# Substitutions at a nanobody interface with a bacterial ABC transporter ATP-binding protein

## The starting interface

The starting design was a 126-residue nanobody that set all three complementarity-determining regions (CDRs) against a mostly helical surface of a bacterial ABC transporter ATP-binding protein. Nothing was tested in the laboratory; all structures and binding effects were model predictions.

Target sequence: MSPHTSVLTLDEVSIEFGGITALDGVTFDVRAGQICGLIGPNGAGKTTLFNCITRIYQPSGGRITWKGDDLLKVRPHALASAGIARTFQNLALFGGMTVFENTMAGGSSVKGGKRQMRDRAWALIERLELVDVADHHAAGLPFGTLKRVELARALMSEPQLLLLDEPAGGLTHSEVKELGDLIVSLRDEFGFAALLVEHHMGLVLGISDHVVALDFGHKIFEGTPAEVKDNPAVVAAYLGRAA

Starting nanobody: QVQLQESGGGLVQAGGSLRLSCAASGRTIIFYIMGWYRQAPGKEREFVATILSRGSADYADSVKGRFTISRDNAKNTVYLQMNSLKPEDTAVYYCAALSIFVPIESFRNPANIAYWGQGTQVTVSS

Folding the sequences together gives this model.
């Protein structure tokens, strides 16, 4: 896929809940291999947008296109088969399963024999520096380690789009930097596009190629991290002021 | 993308041994199914052996028991130890790579191979 090719397109995406508009005509795209950050204050519509993309919510209007096809016809259970993986929201690792077993669960929709699936899981476990804990139960592991397990599980399906839902949550500044560097290196290795939702700008500005800013269900700006960081509408949205 | 360079070919008497090496560059081979193909004069490329990232291997029936494939992921290198060589093993041997996210059965079809080496000549005299 050409790095200039749009792989995910939102076109005038709108949704209402009980007469309250949660998204109002949101338009943007994510290109092949691009890390796209989606930012905005709490209540700006970021989670609602992710829920539309993951097919939890049906938009009231607009279109979502994934690799040329209508994503709104895809059921949530078919997302992995379509090449879309989501992680970090609900650190829904199976606490009573080992790191290895949690990783293997990410490959449930992928074709191949058990021998090959175990081989993939071990390759990812080695890459994510999880070998020493592979036989440990996920319950009780450090939060930063659990983030790496989530990535291992997500990558088992070889996604073409990785949805990163507030991955920095619960991490120190140094852990956030380490996670950011890891995400970039994995993108360079695997070639996936990513849509990264964050409330705080630190990770997004550090690793995104492109940033989309939402406020009150609207796209208020998009551009490079540098352009977005100092944009008056973006700054005003985070300060809670109208400009 | 992976670049593959074979070495270790040459002339050897029937019953002899050779060890081929395939040095990979550009990317680590940990995420690739690695293997060997060969092409005798006037014939199509044929599967010889394949190896998964953790060392599990499969062989063509014609070489099973005589050839051993191995890999050293730290050195980014794949090997083919060829013992009890026969004149019919004479061919150009090619290193090949395919993503580990593709079913391993796909390695058996040369059209599915993502990356090829330049080849190294093995000649077994009678």
């Amino acid at each position: 896929m050409s790095p200039h090719t749009s792989v995910l397109t939102l076109d005038e995406v709108s949704i209402e809940f009980g007469g309250i508009t949660a998204l109002d005509g949101v338009t943007f795209d994510v290109r092949a291999g691009q890390i796209c950050g989606l930012i905005g204050p709490n209540g700006a519509g970021k989670t609602t947008l992710f829920n539309c993309i993951t097919r939890i919510y049906q938009p009231s209007g607009g279109r979502i296109t994934w690799k040329g096809d209508d994503l709104l016809k895809v059921r949530p259970h078919a997302l992995a088969s379509a090449g879309i993986a989501r992680t970090f929201q609900n650190l829904a690792l199976f606490g009573g399963m080992t790191v290895f077993e949690n990783t293997m669960a990410g490959g449930s929709s992928v074709k191949g024999g058990k021998r090959q699936m175990r081989d993939r899981a071990w390759a990812l476990i080695e890459r994510l520096e999880l070998v020493d804990v592979a036989d440990h139960h996920a319950a009780g592991l450090p939060f930063g380690t659990l983030k790496r397990v989530e990535l291992a599980r997500a990558l088992m399906s070889e996604p073409q789009l990785l949805l990163l839902d507030e991955p920095a949550g619960g991490l120190t500044h140094s852990e956030v930097k380490e996670l950011g560097d890891l995400i970039v290196s994995l993108r360079d290795e695997f070639g996936f596009a990513a849509l990264l939702v964050e409330h705080h700008m630190g990770l997004v500005l550090g690793i995104s190629d492109h940033v989309v800013a939402l406020d009150f269900g609207h796209k208020i700006f998009e551009g490079t991290p540098a352009e977005v960081k100092d944009n008056p509408a973006v700054v005003a949205a985070y300060l809670g002021r109208a400009a | 993308q992976v670049q593959l360079q074979e070495s270790g070919g040459g002339l050897v008497q029937a019953g002899g041994s050779l060890r081929l090496s395939c040095a990979a560059s550009g990317r680590t081979i940990i995420f690739y199914i690695m293997g060997w193909y060969r092409q005798a004069p006037g014939k199509e490329r044929e599967f010889v052996a394949t190896i998964l990232s953790r060392g599990s291997a499969d062989y063509a029936d014609s070489v099973k028991g005589r050839f051993t494939i191995s890999r050293d992921n730290a050195k980014n290198t794949v090997y083919l130890q060829m013992n009890s060589l026969k004149p019919e093993d004479t061919a150009v041997y090619y290193c090949a790579a395919l993503s580990i996210f593709v079913p391993i059965e796909s390695f058996r079809n040369p059209a599915n191979i993502a990356y090829w080496g330049q080849g190294t000549q093995v000649t077994v005299s009678s």

Residues are numbered sequentially along each chain, without an antibody scheme. In CDR1, Arg27 hydrogen-bonded to the target backbone, Ile30 lay against target Ala123 and Glu126, and Phe31 occupied a largely nonpolar patch around target Phe190. CDR2 spanned target Arg115 to Glu126, forming salt bridges to them through Asp58 and Arg54, respectively. The CDR3 backbone hydrogen-bonded to target Gln116 and Arg120.

Each step modified the best design so far, called the reference, and was compared with it.

## CDR3 and the edge of CDR1

In step 1, I104V reduced predicted binding. Valine kept this CDR3 position's backbone hydrogen bond to target Gln116 but, being one carbon smaller, no longer packed against it. Binder Leu52 and Asp58 also lost their contacts with target Arg115, so the cost may have extended into CDR2.

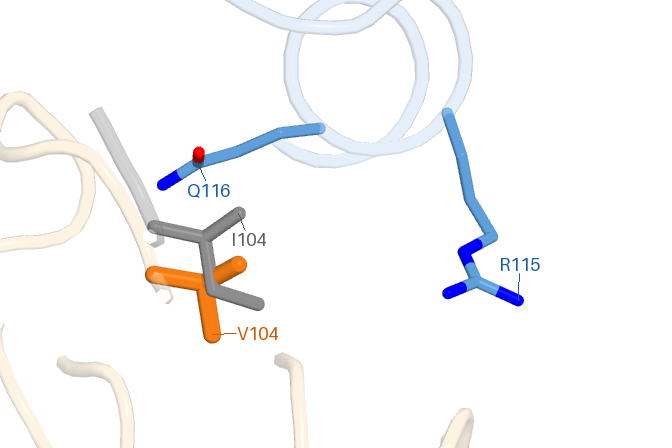
I104V beside target Arg115 and Gln116, with the old side chain in gray, the new one in orange and target residues in blue. The close-ups each come from a single predicted structure, whose polar contacts are dashed; the text counts only contacts that most of the models share.

Step 2, R27Q, left predicted binding essentially unchanged. Arginine had hydrogen-bonded to the backbone of target Asp188 and Glu189 and rested against the latter. Glutamine kept only the bond to Glu189, and binder Ile104 lost its packing against target Gln116. A positive charge at position 27 therefore seemed dispensable, but the substitution was not adopted.

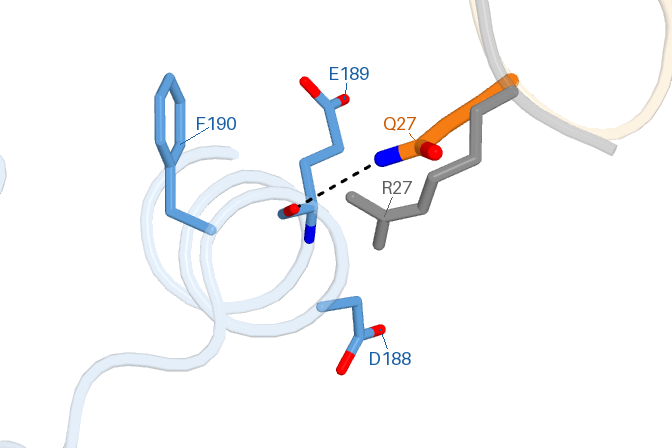
R27Q with target Asp188, Glu189 and Phe190.

The CDR3 substitution P103M underperformed in silico in step 3. Proline had only grazed target Gln116 and Arg120, and methionine grazed Gln116 alone. Such marginal contacts explained little; the proline ring may instead have held the loop in a shape suited to its backbone hydrogen bonds.

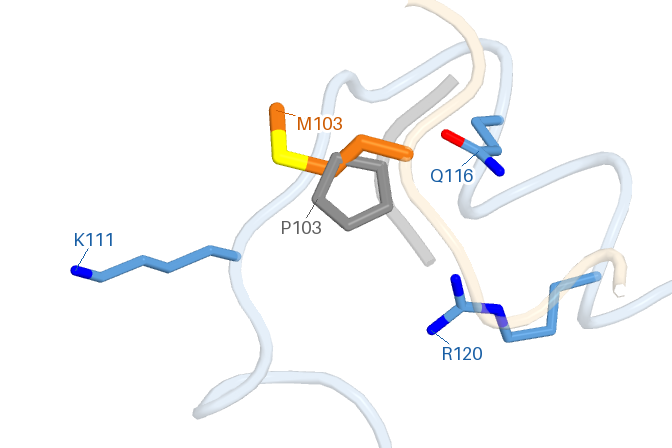
P103M with target Lys111, Gln116 and Arg120.

Step 4, N112D, produced a large predicted loss. Neither residue at this CDR3 position contacted the target consistently. Binder Arg27 lost its bond to target Asp188, but that had also happened without penalty in step 2, so the contacts did not account for the result.

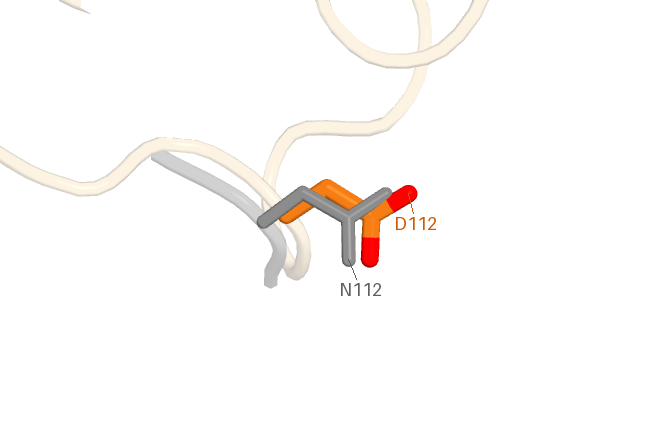
N112D, with no target residue near enough to be drawn.

## The central interface across the three loops

Step 5 combined L52T and I104L, and predicted binding was greatly reduced. Binder Leu52 had packed against target Arg115, Gln116 and Asp119, while Ile104 also met Gln116. The variant could not be placed reliably on the target. Shortening one side chain and rebranching the other may have loosened the fit around Gln116, although their effects could not be separated.

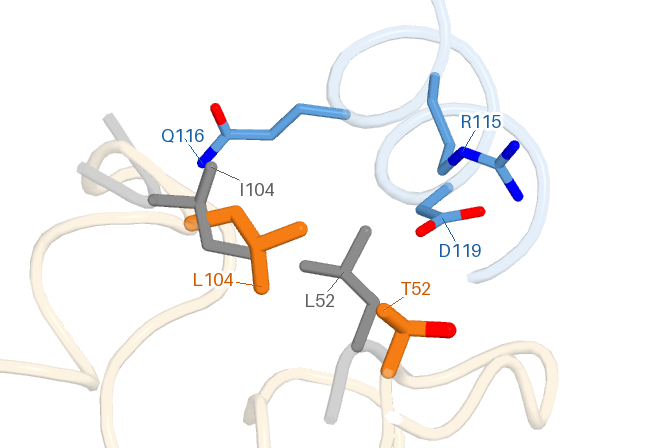
L52T and I104L with target Arg115, Gln116 and Asp119.

In step 6, L52N with I100R underperformed severely in silico, leaving the binding mode uncertain. Binder Ile100 had packed against target Arg120 while its backbone bonded to Gln116 and Arg120. An arginine there could have been repelled by Arg120, and asparagine offered less nonpolar surface than Leu52 had.

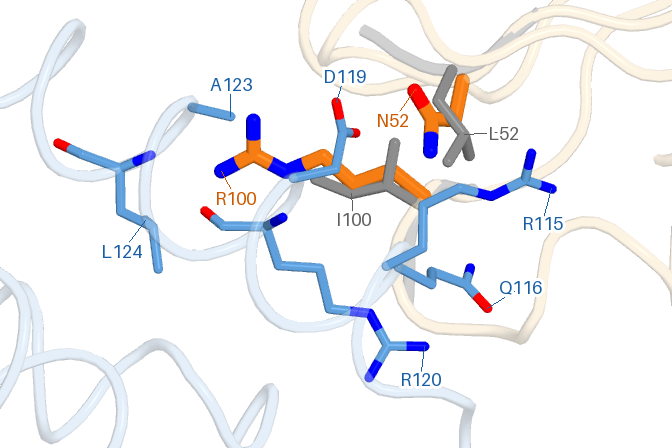
I100R and L52N laid onto the earlier pose, with target residues including Arg115, Gln116, Asp119 and Arg120.

Pairing F31R with L52T in step 7 gave a large predicted loss and no dependable complex. Binder Phe31 had nestled among target Ala123, Leu124, Arg127 and Phe190. A positive charge plausibly suited neither the nonpolar residues nor Arg127, but the loss of Leu52 could also have been responsible.

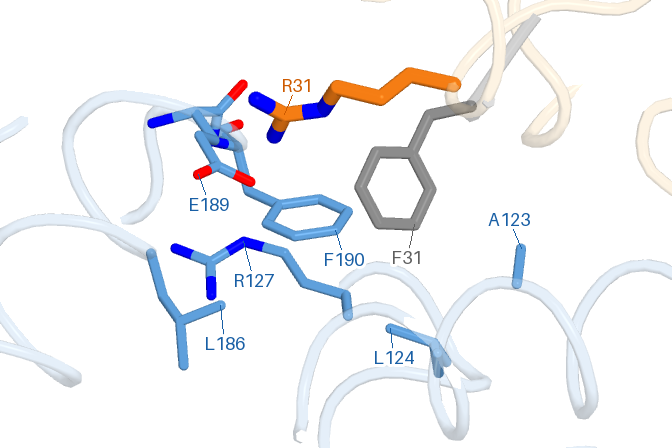
F31R laid onto the earlier pose, with target residues including Ala123, Leu124, Arg127 and Phe190.

## Around target Arg115 and Gln116

With V102T in step 8, predicted binding was reduced. The CDR3 backbone hydrogen bond to target Gln116 persisted, and the contacts offered no explanation. Threonine resembles valine in shape, so its added polarity was a possible cause. The starting design remained the reference.

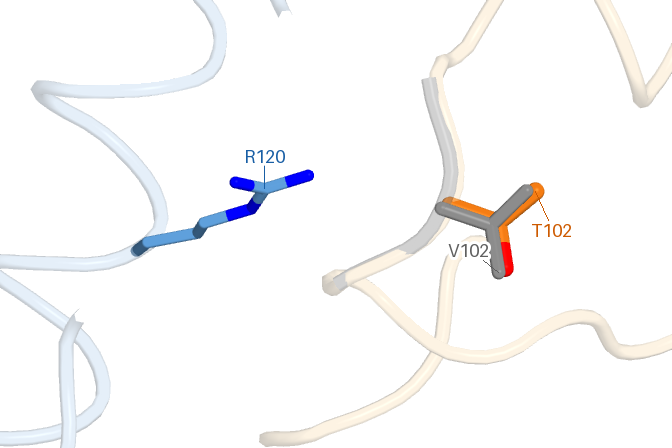
V102T beside target Arg120.

Step 9, S56D, yielded a predicted gain. In CDR2, serine had packed against target Arg115 and hydrogen-bonded to it. Aspartate kept the packing and formed a salt bridge, joining binder Asp58 at the same arginine. Better charge complementarity was the likely reason for the gain, and this variant became the reference.

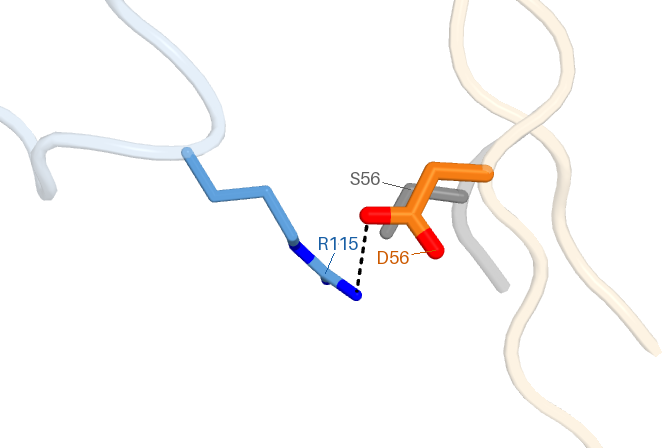
S56D beside target Arg115.

## The nonpolar contacts

In step 10, F31Q and I104S together sharply reduced predicted binding, and the model found no convincing placement. In the reference, Phe31 still filled its nonpolar patch, whereas Ile104 retained only its backbone bond to target Gln116. Both substitutions exchanged hydrophobic side chains for polar ones, which may have weakened CDR1 packing, altered CDR3 shape, or both.

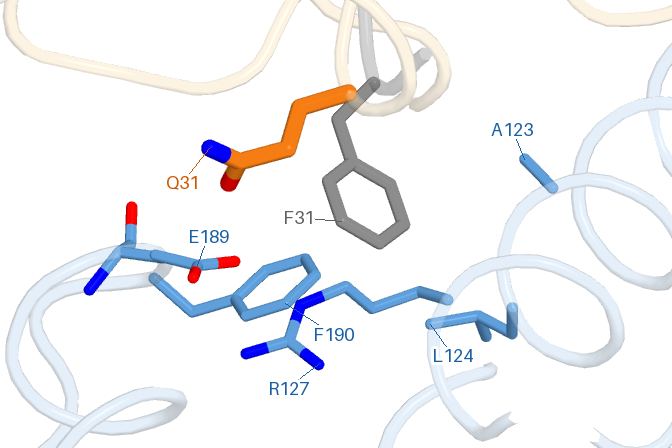
F31Q with target Ala123, Leu124, Arg127, Glu189 and Phe190.

Step 11 introduced F31L and L52Y, resulting in a large predicted loss. The new contacts could not be assigned with confidence. Leucine preserved the hydrophobic character of position 31 with less bulk, while tyrosine may have been too large where Leu52 had met target Arg115 and Asp119. This step alone could not distinguish the two effects.

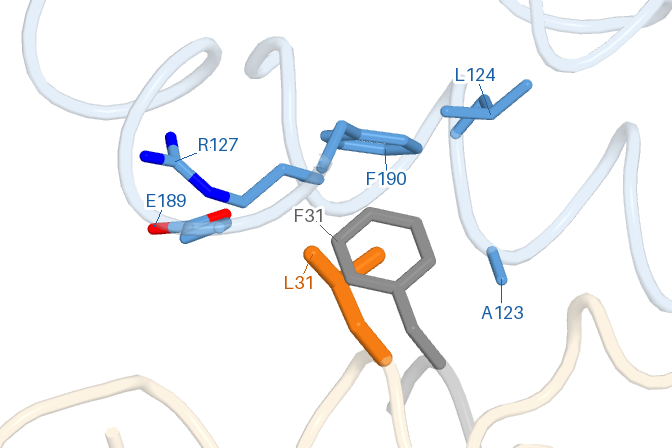
F31L with target Ala123, Leu124, Arg127, Glu189 and Phe190.

I100P, in step 12, strongly underperformed in silico and gave no trustworthy bound structure. Proline lacks a backbone amide hydrogen and restricts the chain's geometry. It may therefore have disrupted both the hydrogen bonds from Ile100 to target Gln116 and Arg120 and the packing against Arg120.

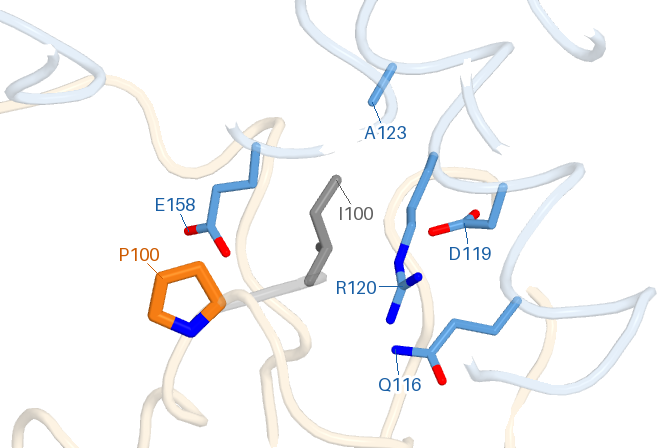
I100P laid onto the earlier pose, with target residues including Gln116, Asp119 and Arg120.

Step 13 paired I30L with F31L and improved predicted binding. In the reference, Ile30 had packed only against target Arg127, whereas Leu30 also reached Ala123 and Glu126. Leu31 kept target Ala123 and Phe190 but gave up Leu124 and Arg127. In CDR3, Ile104 regained its packing against target Gln116, and Phe101 lost a backbone bond to target Arg120.

The adjacent leucines may have shared this surface more effectively, though neither could be credited alone. The result also pointed to Tyr52 as the likelier problem in step 11. Both leucines joined Asp56 in the reference.

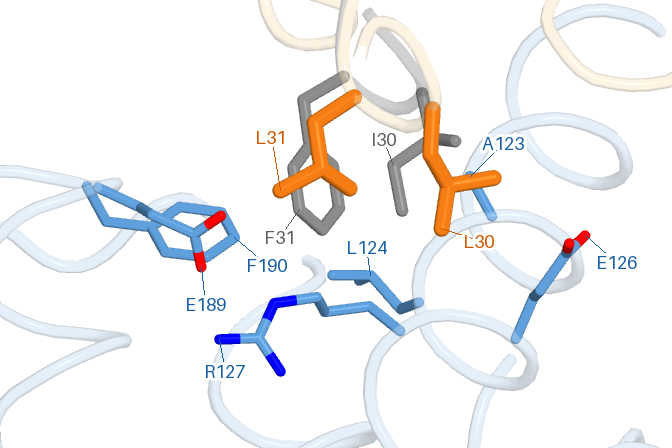
I30L and F31L with target residues including Ala123, Glu126, Arg127 and Phe190.

## Around target Trp122 and Phe190

The combination of R54W and F101H in step 14 brought a large predicted loss, with no well-defined complex. In the reference, Arg54 lay against target Trp122 and bonded through its backbone to Asp119, but no longer showed its initial salt bridge to Glu126. Binder Phe101 had packed against target Arg120, Glu158 and Phe190. A rigid tryptophan could have crowded the first site, and a smaller, more polar histidine could have filled the second poorly.

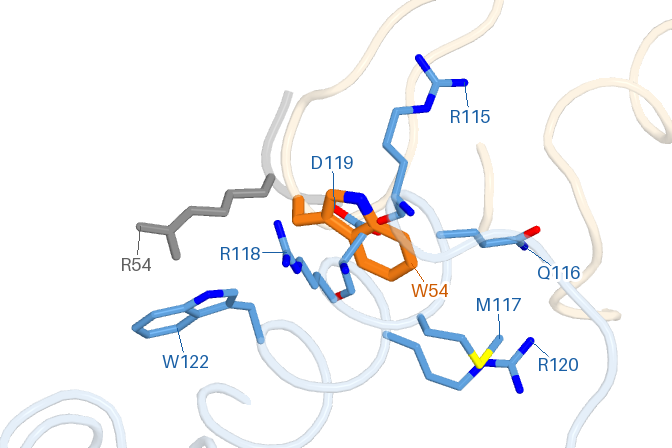
R54W laid onto the earlier pose, with target residues including Arg118, Asp119 and Trp122.

In step 15, T28S with R54Q outperformed the reference in silico. Binder Thr28 had only brushed target Glu189, and serine made no persistent contact. Gln54 preserved the backbone bond to target Asp119 and the packing against Trp122, while adding packing against Asp119 and a hydrogen bond to Glu126. These contacts suggested a better fit along the helix, although a contribution from Ser28 could not be excluded. Both substitutions were retained.

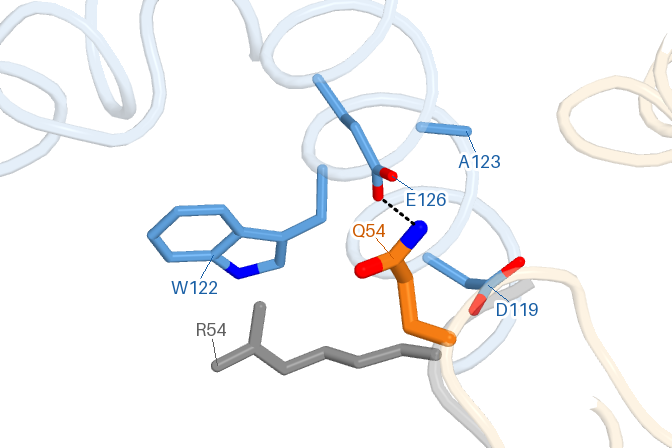
R54Q with target Asp119, Trp122, Ala123 and Glu126.

## The interface as a whole

The best design carried T28S, I30L, F31L, R54Q and S56D. Its predicted binding was greatly improved over the start, and its interface was modelled with confidence.

Final nanobody: QVQLQESGGGLVQAGGSLRLSCAASGRSILLYIMGWYRQAPGKEREFVATILSQGDADYADSVKGRFTISRDNAKNTVYLQMNSLKPEDTAVYYCAALSIFVPIESFRNPANIAYWGQGTQVTVSS

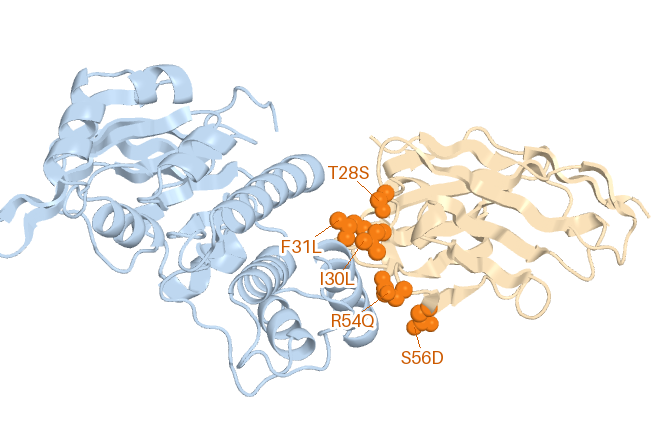
The final complex, with the target in pale blue, the binder in pale orange and side chains that differ from the start as orange spheres.

In CDR1, the predictions favored hydrophobic residues at positions 30 and 31, with paired leucines covering target Ala123, Arg127 and Phe190. In CDR2, they favored aspartates at 56 and 58 facing target Arg115, leucine at 52, and a flexible polar side chain at 54, where glutamine reached target Glu126. In CDR3, they favored keeping the nonpolar stretch from Ile100 to Ile104, which bonded through its backbone to target Gln116 and Arg120 and set Phe101 against target Phe190.

The predictions argued against proline at binder position 100, methionine at 103, aspartate at 112, and even the conservative changes V102T and I104V. Variants that replaced Leu52, made position 31 polar or charged, or carried Arg100, Trp54 or His101 also fared poorly in silico, although that evidence came entirely from paired substitutions.